Tuning a minibinder against a streptococcal MmcQ/YjbR protein

The target is a MmcQ/YjbR family DNA-binding protein from Streptococcus: MKAQDKIEFCKEVGQSLPGAKVYFRDGWDCFYFDLEGKYFAMMGVDEDAYITLKNNPDKNEELRQVYSDVIRPGYYTSKKHWNSIDLHAEEITSNMLEQLIKESYNLVFATLTKKGIVCLKQMKL

The starting binder is: GYEAIVEASTPDEVQEIMNGLIEEARALLAEDTEEGADRADDVLDEMQDLAFAITAKGGRIDGDDADKLNLYAFVLFRLIRKRRRQIRRRRARR

A model of the two together, with the target as the first chain:
Amino acid sequence: MKAQDKIEFCKEVGQSLPGAKVYFRDGWDCFYFDLEGKYFAMMGVDEDAYITLKNNPDKNEELRQVYSDVIRPGYYTSKKHWNSIDLHAEEITSNMLEQLIKESYNLVFATLTKKGIVCLKQMKL
Amino acid sequence: GYEAIVEASTPDEVQEIMNGLIEEARALLAEDTEEGADRADDVLDEMQDLAFAITAKGGRIDGDDADKLNLYAFVLFRLIRKRRRQIRRRRARR
Repeated sequence: MKAQDKIEFCKEVGQSLPGAKVYFRDGWDCFYFDLEGKYFAMMGVDEDAYITLKNNPDKNEELRQVYSDVIRPGYYTSKKHWNSIDLHAEEITSNMLEQLIKESYNLVFATLTKKGIVCLKQMKL
Repeated sequence: GYEAIVEASTPDEVQEIMNGLIEEARALLAEDTEEGADRADDVLDEMQDLAFAITAKGGRIDGDDADKLNLYAFVLFRLIRKRRRQIRRRRARR
């Protein structure tokens, strides 16, 4: 599967998730996977094709150990919750991408539910 | 650093500082020059300092400001590298 095919597949998976919106941000050259104002993925396109996804720190470290050349920390100050996945790499399959996108969505969704309850209580709005 | 500023600031004021850094970096990259990319890299360092200060203060109450800033910083980091590669390729072609 070519990197471009993986990009389109990731967009389709993200768009299929309840409440999710996937859109391109001019000036950032990146697709944002948005759930109620929080991002569960960011995806670079073209020659810098990657997807950055949230997961448990232990899972993210395991992925980096297994896929050391193609999965890297999302950013040094991110506290290990984000990995960046090279979409050019052949070992990165569509099944794997679908699973990891859904895991990121679920983690962000769970955070929104807790935060939403707290915000409603605090704001009384 | 940003420790004193974050300590003295409201969450909304911290978000305004974050948004300002993000927009400044984007504008510098839009210049499409190696100098613009170098200056955007300096802004990235500022974003890292701000994210660290937010985390150190315990802005973990919502956690979102530091997490959001780190995610934007990652996108910016990759965009800076992409722009530098594009600029070098144009110079090498003649």

All structures and outcomes here are computed predictions, and none comes from an experiment.

Problem: Does the D62N/R78M/K82R mutant hold the target more tightly than the starting binder?

Solution: Seemingly not; its predicted grip loosens, and it cannot be placed reliably. Binder R78 and K82 had formed salt bridges with target D48, D29 and D46, while binder D62 had no lasting contact. Methionine cannot replace a salt bridge, but the three effects are inseparable.

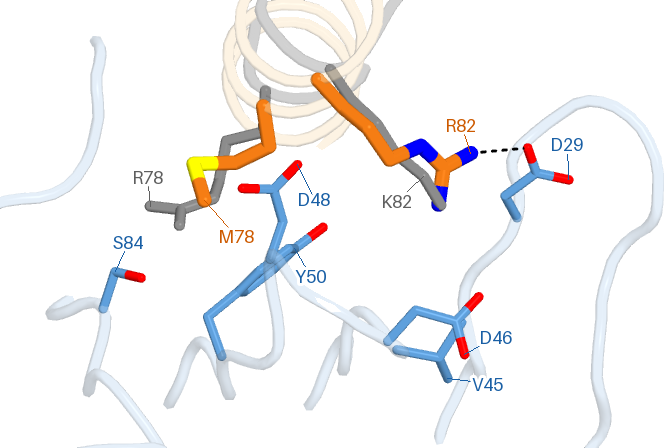
K82R and R78M near target D29, D46 and D48, with old side chains gray, new ones orange and target residues blue. These views use one predicted model apiece and draw its polar contacts as dashes; some don't hold up in repeat predictions, and the text doesn't count them.

Problem: Does D67E/Y72E/R78N/R89V make this a weaker binder?

Solution: Yes, it is predicted to be weaker, and its placement is uncertain. Binder R78 and R89 give up the charges that paired with target D48 and E47, and Y72 loses the ring that lay against target W28 and Y32. D67E keeps the charge that faced target K54.

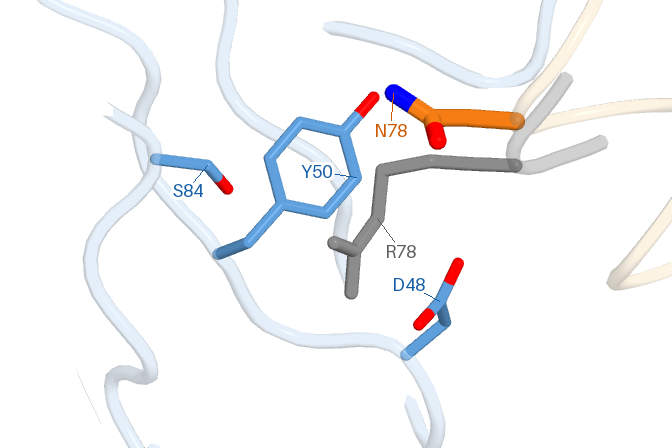
R78N overlaid on the earlier pose, near target D48, Y50 and S84.

Problem: Does T55E/I61V/R78M raise binding?

Solution: It does in the model, and this mutant becomes the current lead. Binder T55 only grazed target K79; glutamate rests against it and hydrogen-bonds to target S78. Binder M78 lies against target D48 and Y50, so the former salt bridge appears dispensable here. Position 61 stays uninvolved.

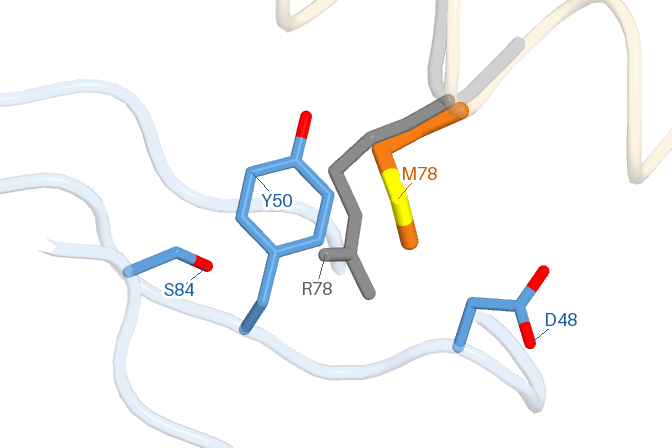
R78M beside target D48, Y50 and S84.

Problem: Is R26A/V75I/F77Y/R89Y enhancing, neutral or detrimental for affinity?

Solution: Strongly detrimental, by prediction, with no dependable binding arrangement. All four binder positions had touched the target: R26 at W28, V75 at W28, C30 and M42, F77 at Y76, and R89 at E47. Crowding or lost contacts could each contribute.

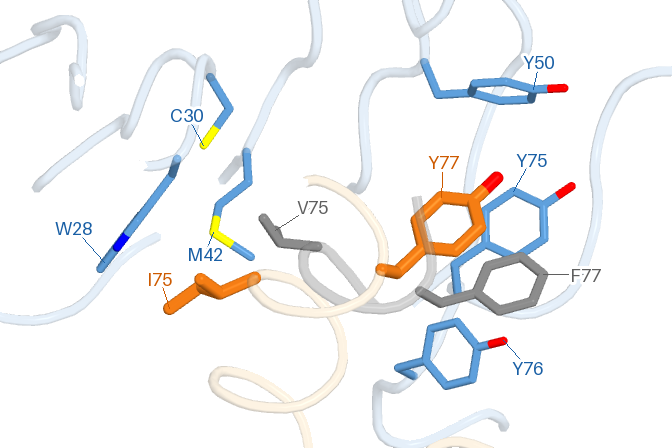
V75I and F77Y near target W28, C30, M42 and Y76.

Problem: Would E55R/L76A count as an affinity-maturing change?

Solution: No, predicted affinity erodes sharply, and the docking becomes unreliable. Arginine brings a positive charge to a position beside target K79, while alanine shortens the binder leucine that covered target W28. Either could be costly.

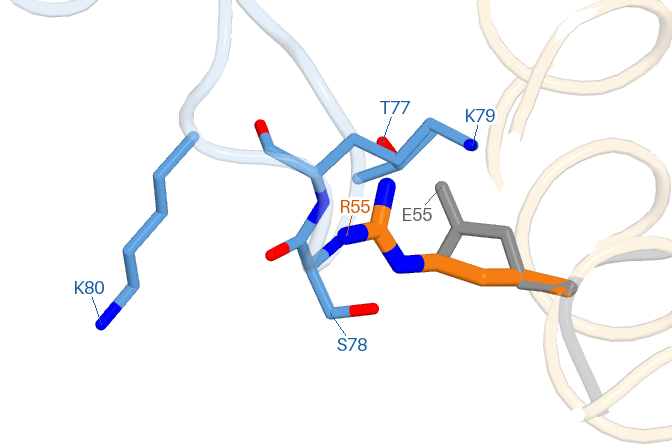
E55R overlaid on the earlier pose, near target S78, K79 and K80.

Problem: Does Q48G/G63Q/D64K tighten the binder's hold?

Solution: Seemingly not; the computed grip is much looser, with no clear placement. Binder D64 had paired with target K38 and K115, which lysine would likely repel. Glycine removes the binder Q48 side chain that bonded to the target Y76 backbone, and G63Q adds bulk near target K79.

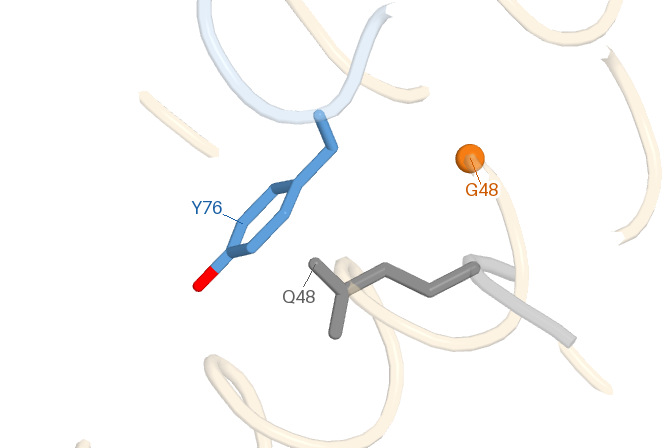
Q48G next to target Y76.

Problem: Does E55G/D64N weaken binding?

Solution: Yes, the prediction is weaker. Binder G55 loses the contacts with target S78 and K79. Binder N64 merely brushes target G37 and K38, without aspartate's salt bridges. Removing two acids from beside target lysines plausibly explains the decline.

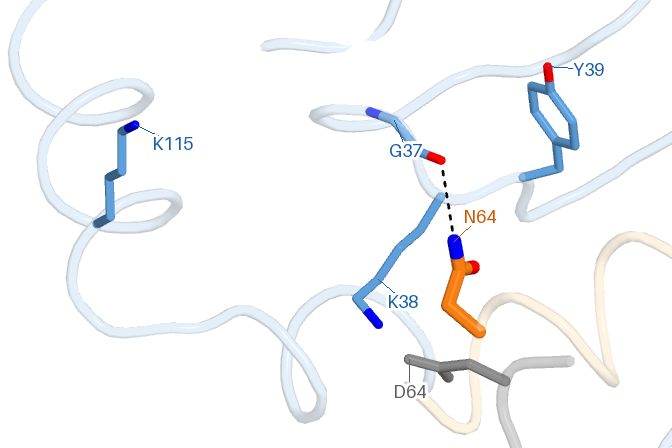
D64N near target G37, K38 and K115.

Problem: Does L44W improve binding?

Solution: It doesn't; it greatly lowers predicted binding and leaves the pose in doubt. Binder L44 had leaned on target Y76, and tryptophan may be too large for that space.

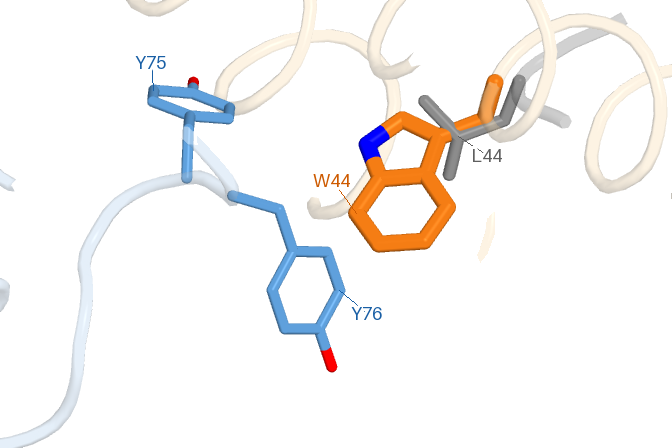
L44W near target Y75 and Y76.

Problem: How would you classify G59A: enhancing, neutral or detrimental?

Solution: Enhancing, as modelled, so it joins the current lead. The new methyl group only skims target T77, but the binder shifts. Its Q15 and M18 replace I22 and R26 against target W28, and Q15 hydrogen-bonds to target R25. The gain may come from this repositioning, perhaps aided by alanine's preference for helices.

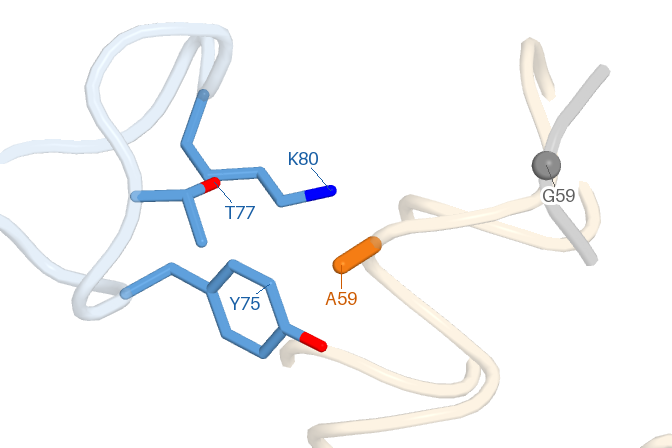
G59A near target Y75, T77 and K80, with the old binder overlaid on the new pose.

Problem: Does N70M mature affinity?

Solution: No, it erodes expected affinity severely. Binder N70 sat against target Y75, whereas methionine meets target Y76 and T77. The binder moves, losing its Q15 and M18 contacts, which suggests the longer side chain fits the lead's orientation poorly.

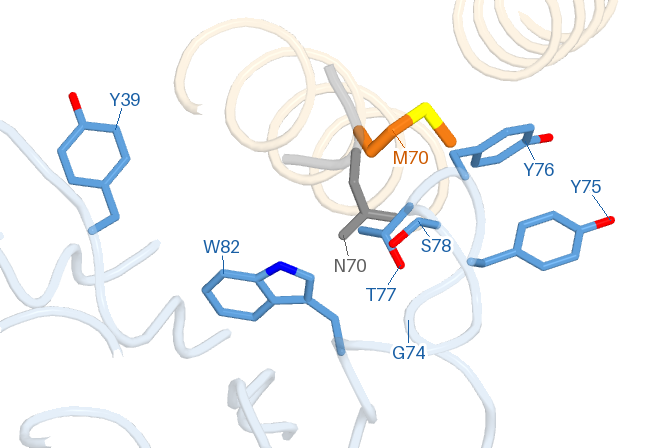
N70M near target Y75, Y76 and T77.

Problem: Does the D67P/L71A/L79T mutant grip more firmly?

Solution: Seemingly not; its predicted grip loosens greatly, and no trustworthy complex emerges. Binder D67 had bonded to target Y39, K54 and W82, and proline can also distort a helix. Binder L71 had nestled among target W28, Y32, Y39 and M42, and L79 against W28 and D29; smaller residues probably leave gaps.

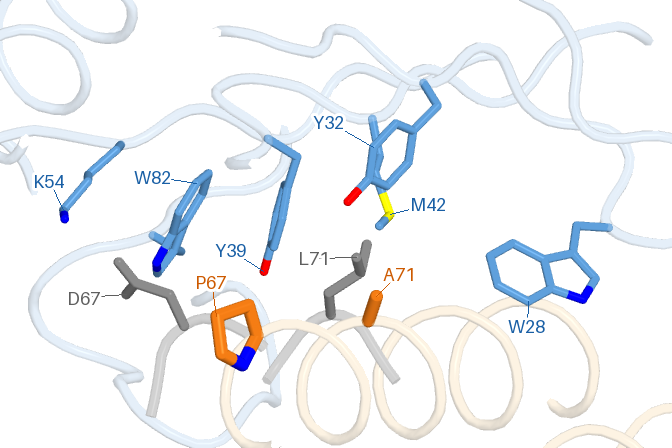
L71A and D67P near target W28, Y32, Y39, M42 and K54.

Problem: Does N70Y make a weaker binder?

Solution: Yes, far weaker by prediction, with its position unresolved. Like methionine, tyrosine is larger than asparagine, so the space beside target Y75 appears limited.

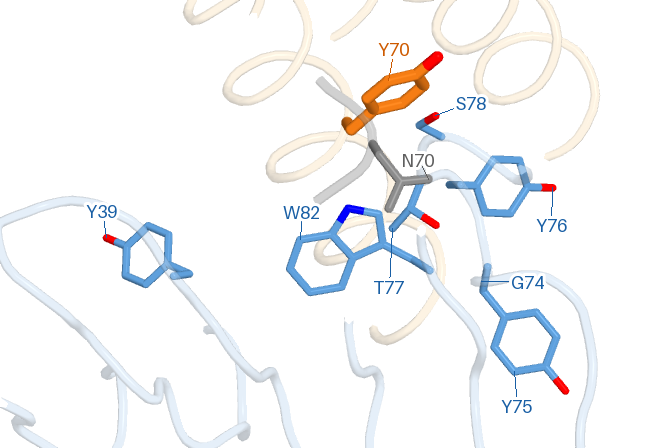
N70Y near target Y75, Y76 and T77.

Problem: Does A59V raise binding?

Solution: It doesn't; modelled binding falls steeply. Valine loses alanine's light touch on target T77, and the binder shifts, giving up its Q15 and M18 contacts. A branched side chain may suit this helix position less well than a methyl group.

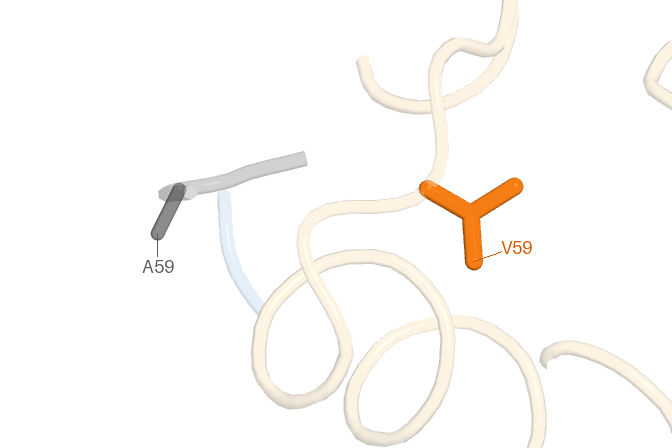
A59V, with the old binder overlaid on the new pose.

Problem: Is D67R enhancing, neutral or detrimental?

Solution: Highly detrimental in the prediction, which finds no convincing pose. Binder D67 had a salt bridge to target K54 and a hydrogen bond to target W82. Arginine reverses the charge and adds bulk, probably spoiling both.

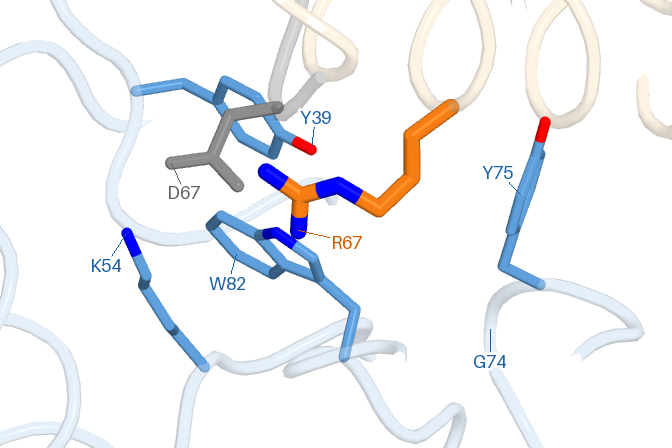
D67R overlaid on the earlier pose, near target Y39, K54 and W82.

Problem: Would M18P/L79F be an affinity-maturing change?

Solution: No, computed affinity drops heavily, and the binding geometry is uncertain. Binder M18 and L79 both touched target W28. Proline may disrupt the second helix, and phenylalanine may crowd the contact.

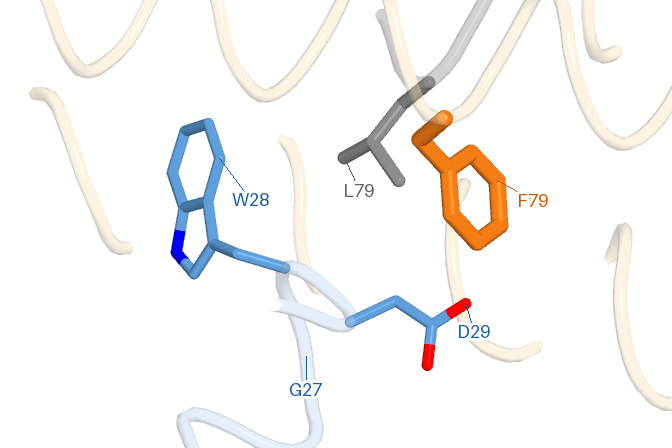
L79F near target G27, W28 and D29.

Problem: Does the D67E/F74N mutant hold on more tightly?

Solution: Seemingly yes, and this predicted gain makes it the current lead. Binder E67 keeps the salt bridge to target K54 and the backbone hydrogen bond to target Y39. Binder F74 had pressed against target M42, Y50 and G74; asparagine still touches M42 and adds hydrogen bonds to target Y50 and T52. That site apparently accepts a small polar group, though neither substitution can claim the gain alone.

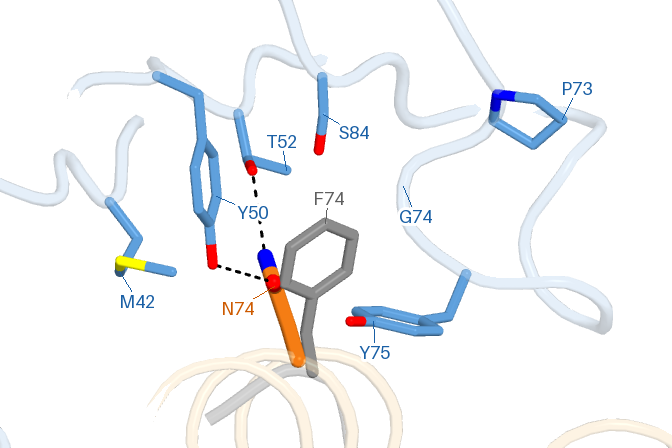
F74N near target M42, Y50 and T52.

Problem: Does N70D weaken binding?

Solution: No, predicted binding is about unchanged, and the lead keeps asparagine. The similarly sized aspartate adds hydrogen bonds to target T77 and S78, but binder E67 loses contacts with target Y39 and W82. These changes may cancel.

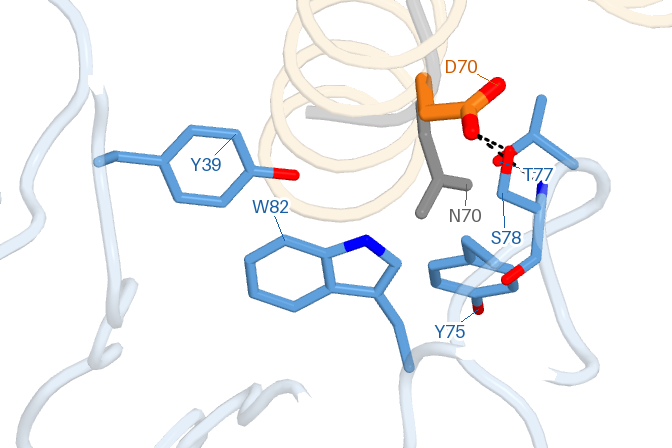
N70D near target T77, S78 and W82.

Problem: Does Q15E/E16A/E55I/D65A raise binding?

Solution: It does, by prediction, and becomes the current lead. Binder position 15 turns its hydrogen bond with target R25 into a salt bridge. Binder I55 rests on target Y76 alone, where glutamate had spanned Y75 to T77, and nonpolar bulk plausibly suits that ring. Binder positions 16 and 65 make no lasting contact, while D62 gains a salt bridge to target K79.

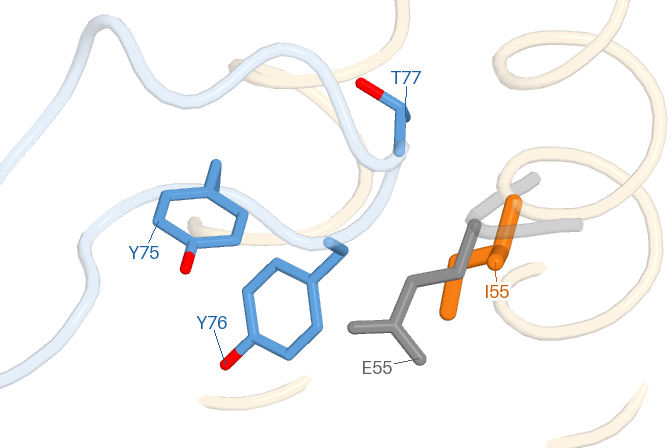
E55I near target Y75, Y76 and T77.

Problem: Is I17A/I55D/M78R/R83Y enhancing, neutral or detrimental?

Solution: Markedly detrimental, as computed. Binder D55 hydrogen-bonds to the target T77 backbone and R78 to target Y50 and S84, while position 17 stays out of contact. However, binder position 83 loses its salt bridge to target D29, and E67 and N70 lose hydrogen bonds involving backbone atoms. These losses may outweigh the new bonds.

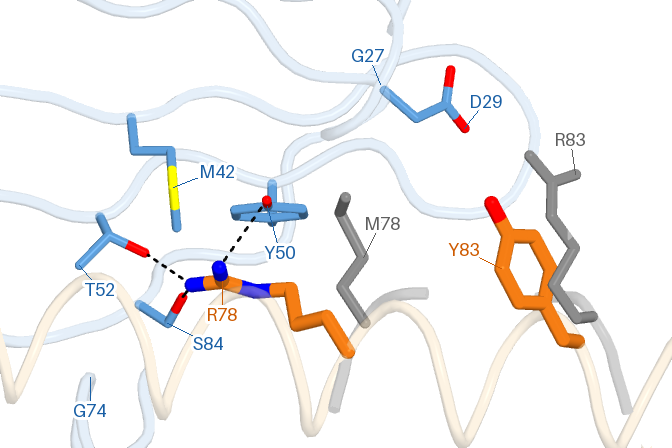
M78R and R83Y near target G27, D29, Y50 and S84.

The best design overall carries Q15E/E16A/T55I/G59A/I61V/D65A/D67E/F74N/R78M and is predicted to bind far better than the start, with a confidently modelled interface: GYEAIVEASTPDEVEAIMNGLIEEARALLAEDTEEGADRADDVLDEMQDLAFAIIAKGARVDGDAAEKLNLYANVLFMLIRKRRRQIRRRRARR

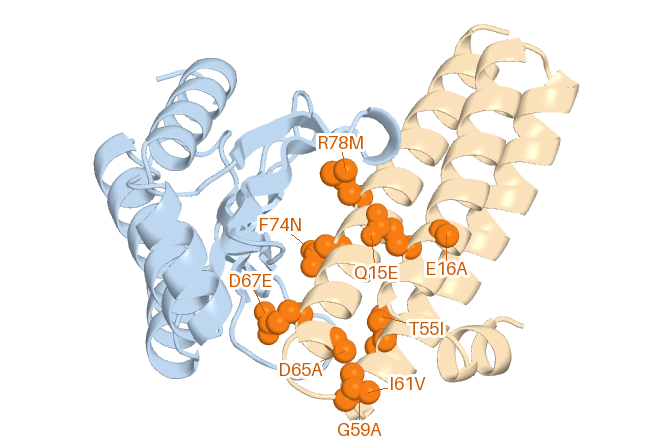
The final complex, with the target pale blue, the binder pale orange and substituted side chains as orange spheres.

The predictions favor a nonpolar cover for target W28, supplied by binder M18, L71, Y72, V75 and L79, with L71 also reaching target Y32, Y39 and M42. Binder I55, A73 and F77 surround target Y76, and M78 lies on target Y50. Around these patches, complementary charges are favored: binder acids at 15, 62, 64 and 67 face target R25, K79, K38 and K54, while basic residues at 82, 83, 85 and 89 face target D29, E47 and D48.

Compact side chains are favored at binder position 59 (alanine) and 70 (asparagine or aspartate), and asparagine also serves at 74. Single substitutions argue against tryptophan at 44, valine at 59, arginine at 67, and methionine or tyrosine at 70. Combined substitutions suggest, less firmly, avoiding helix prolines, smaller residues against target W28, and the loss of the acid at binder position 64.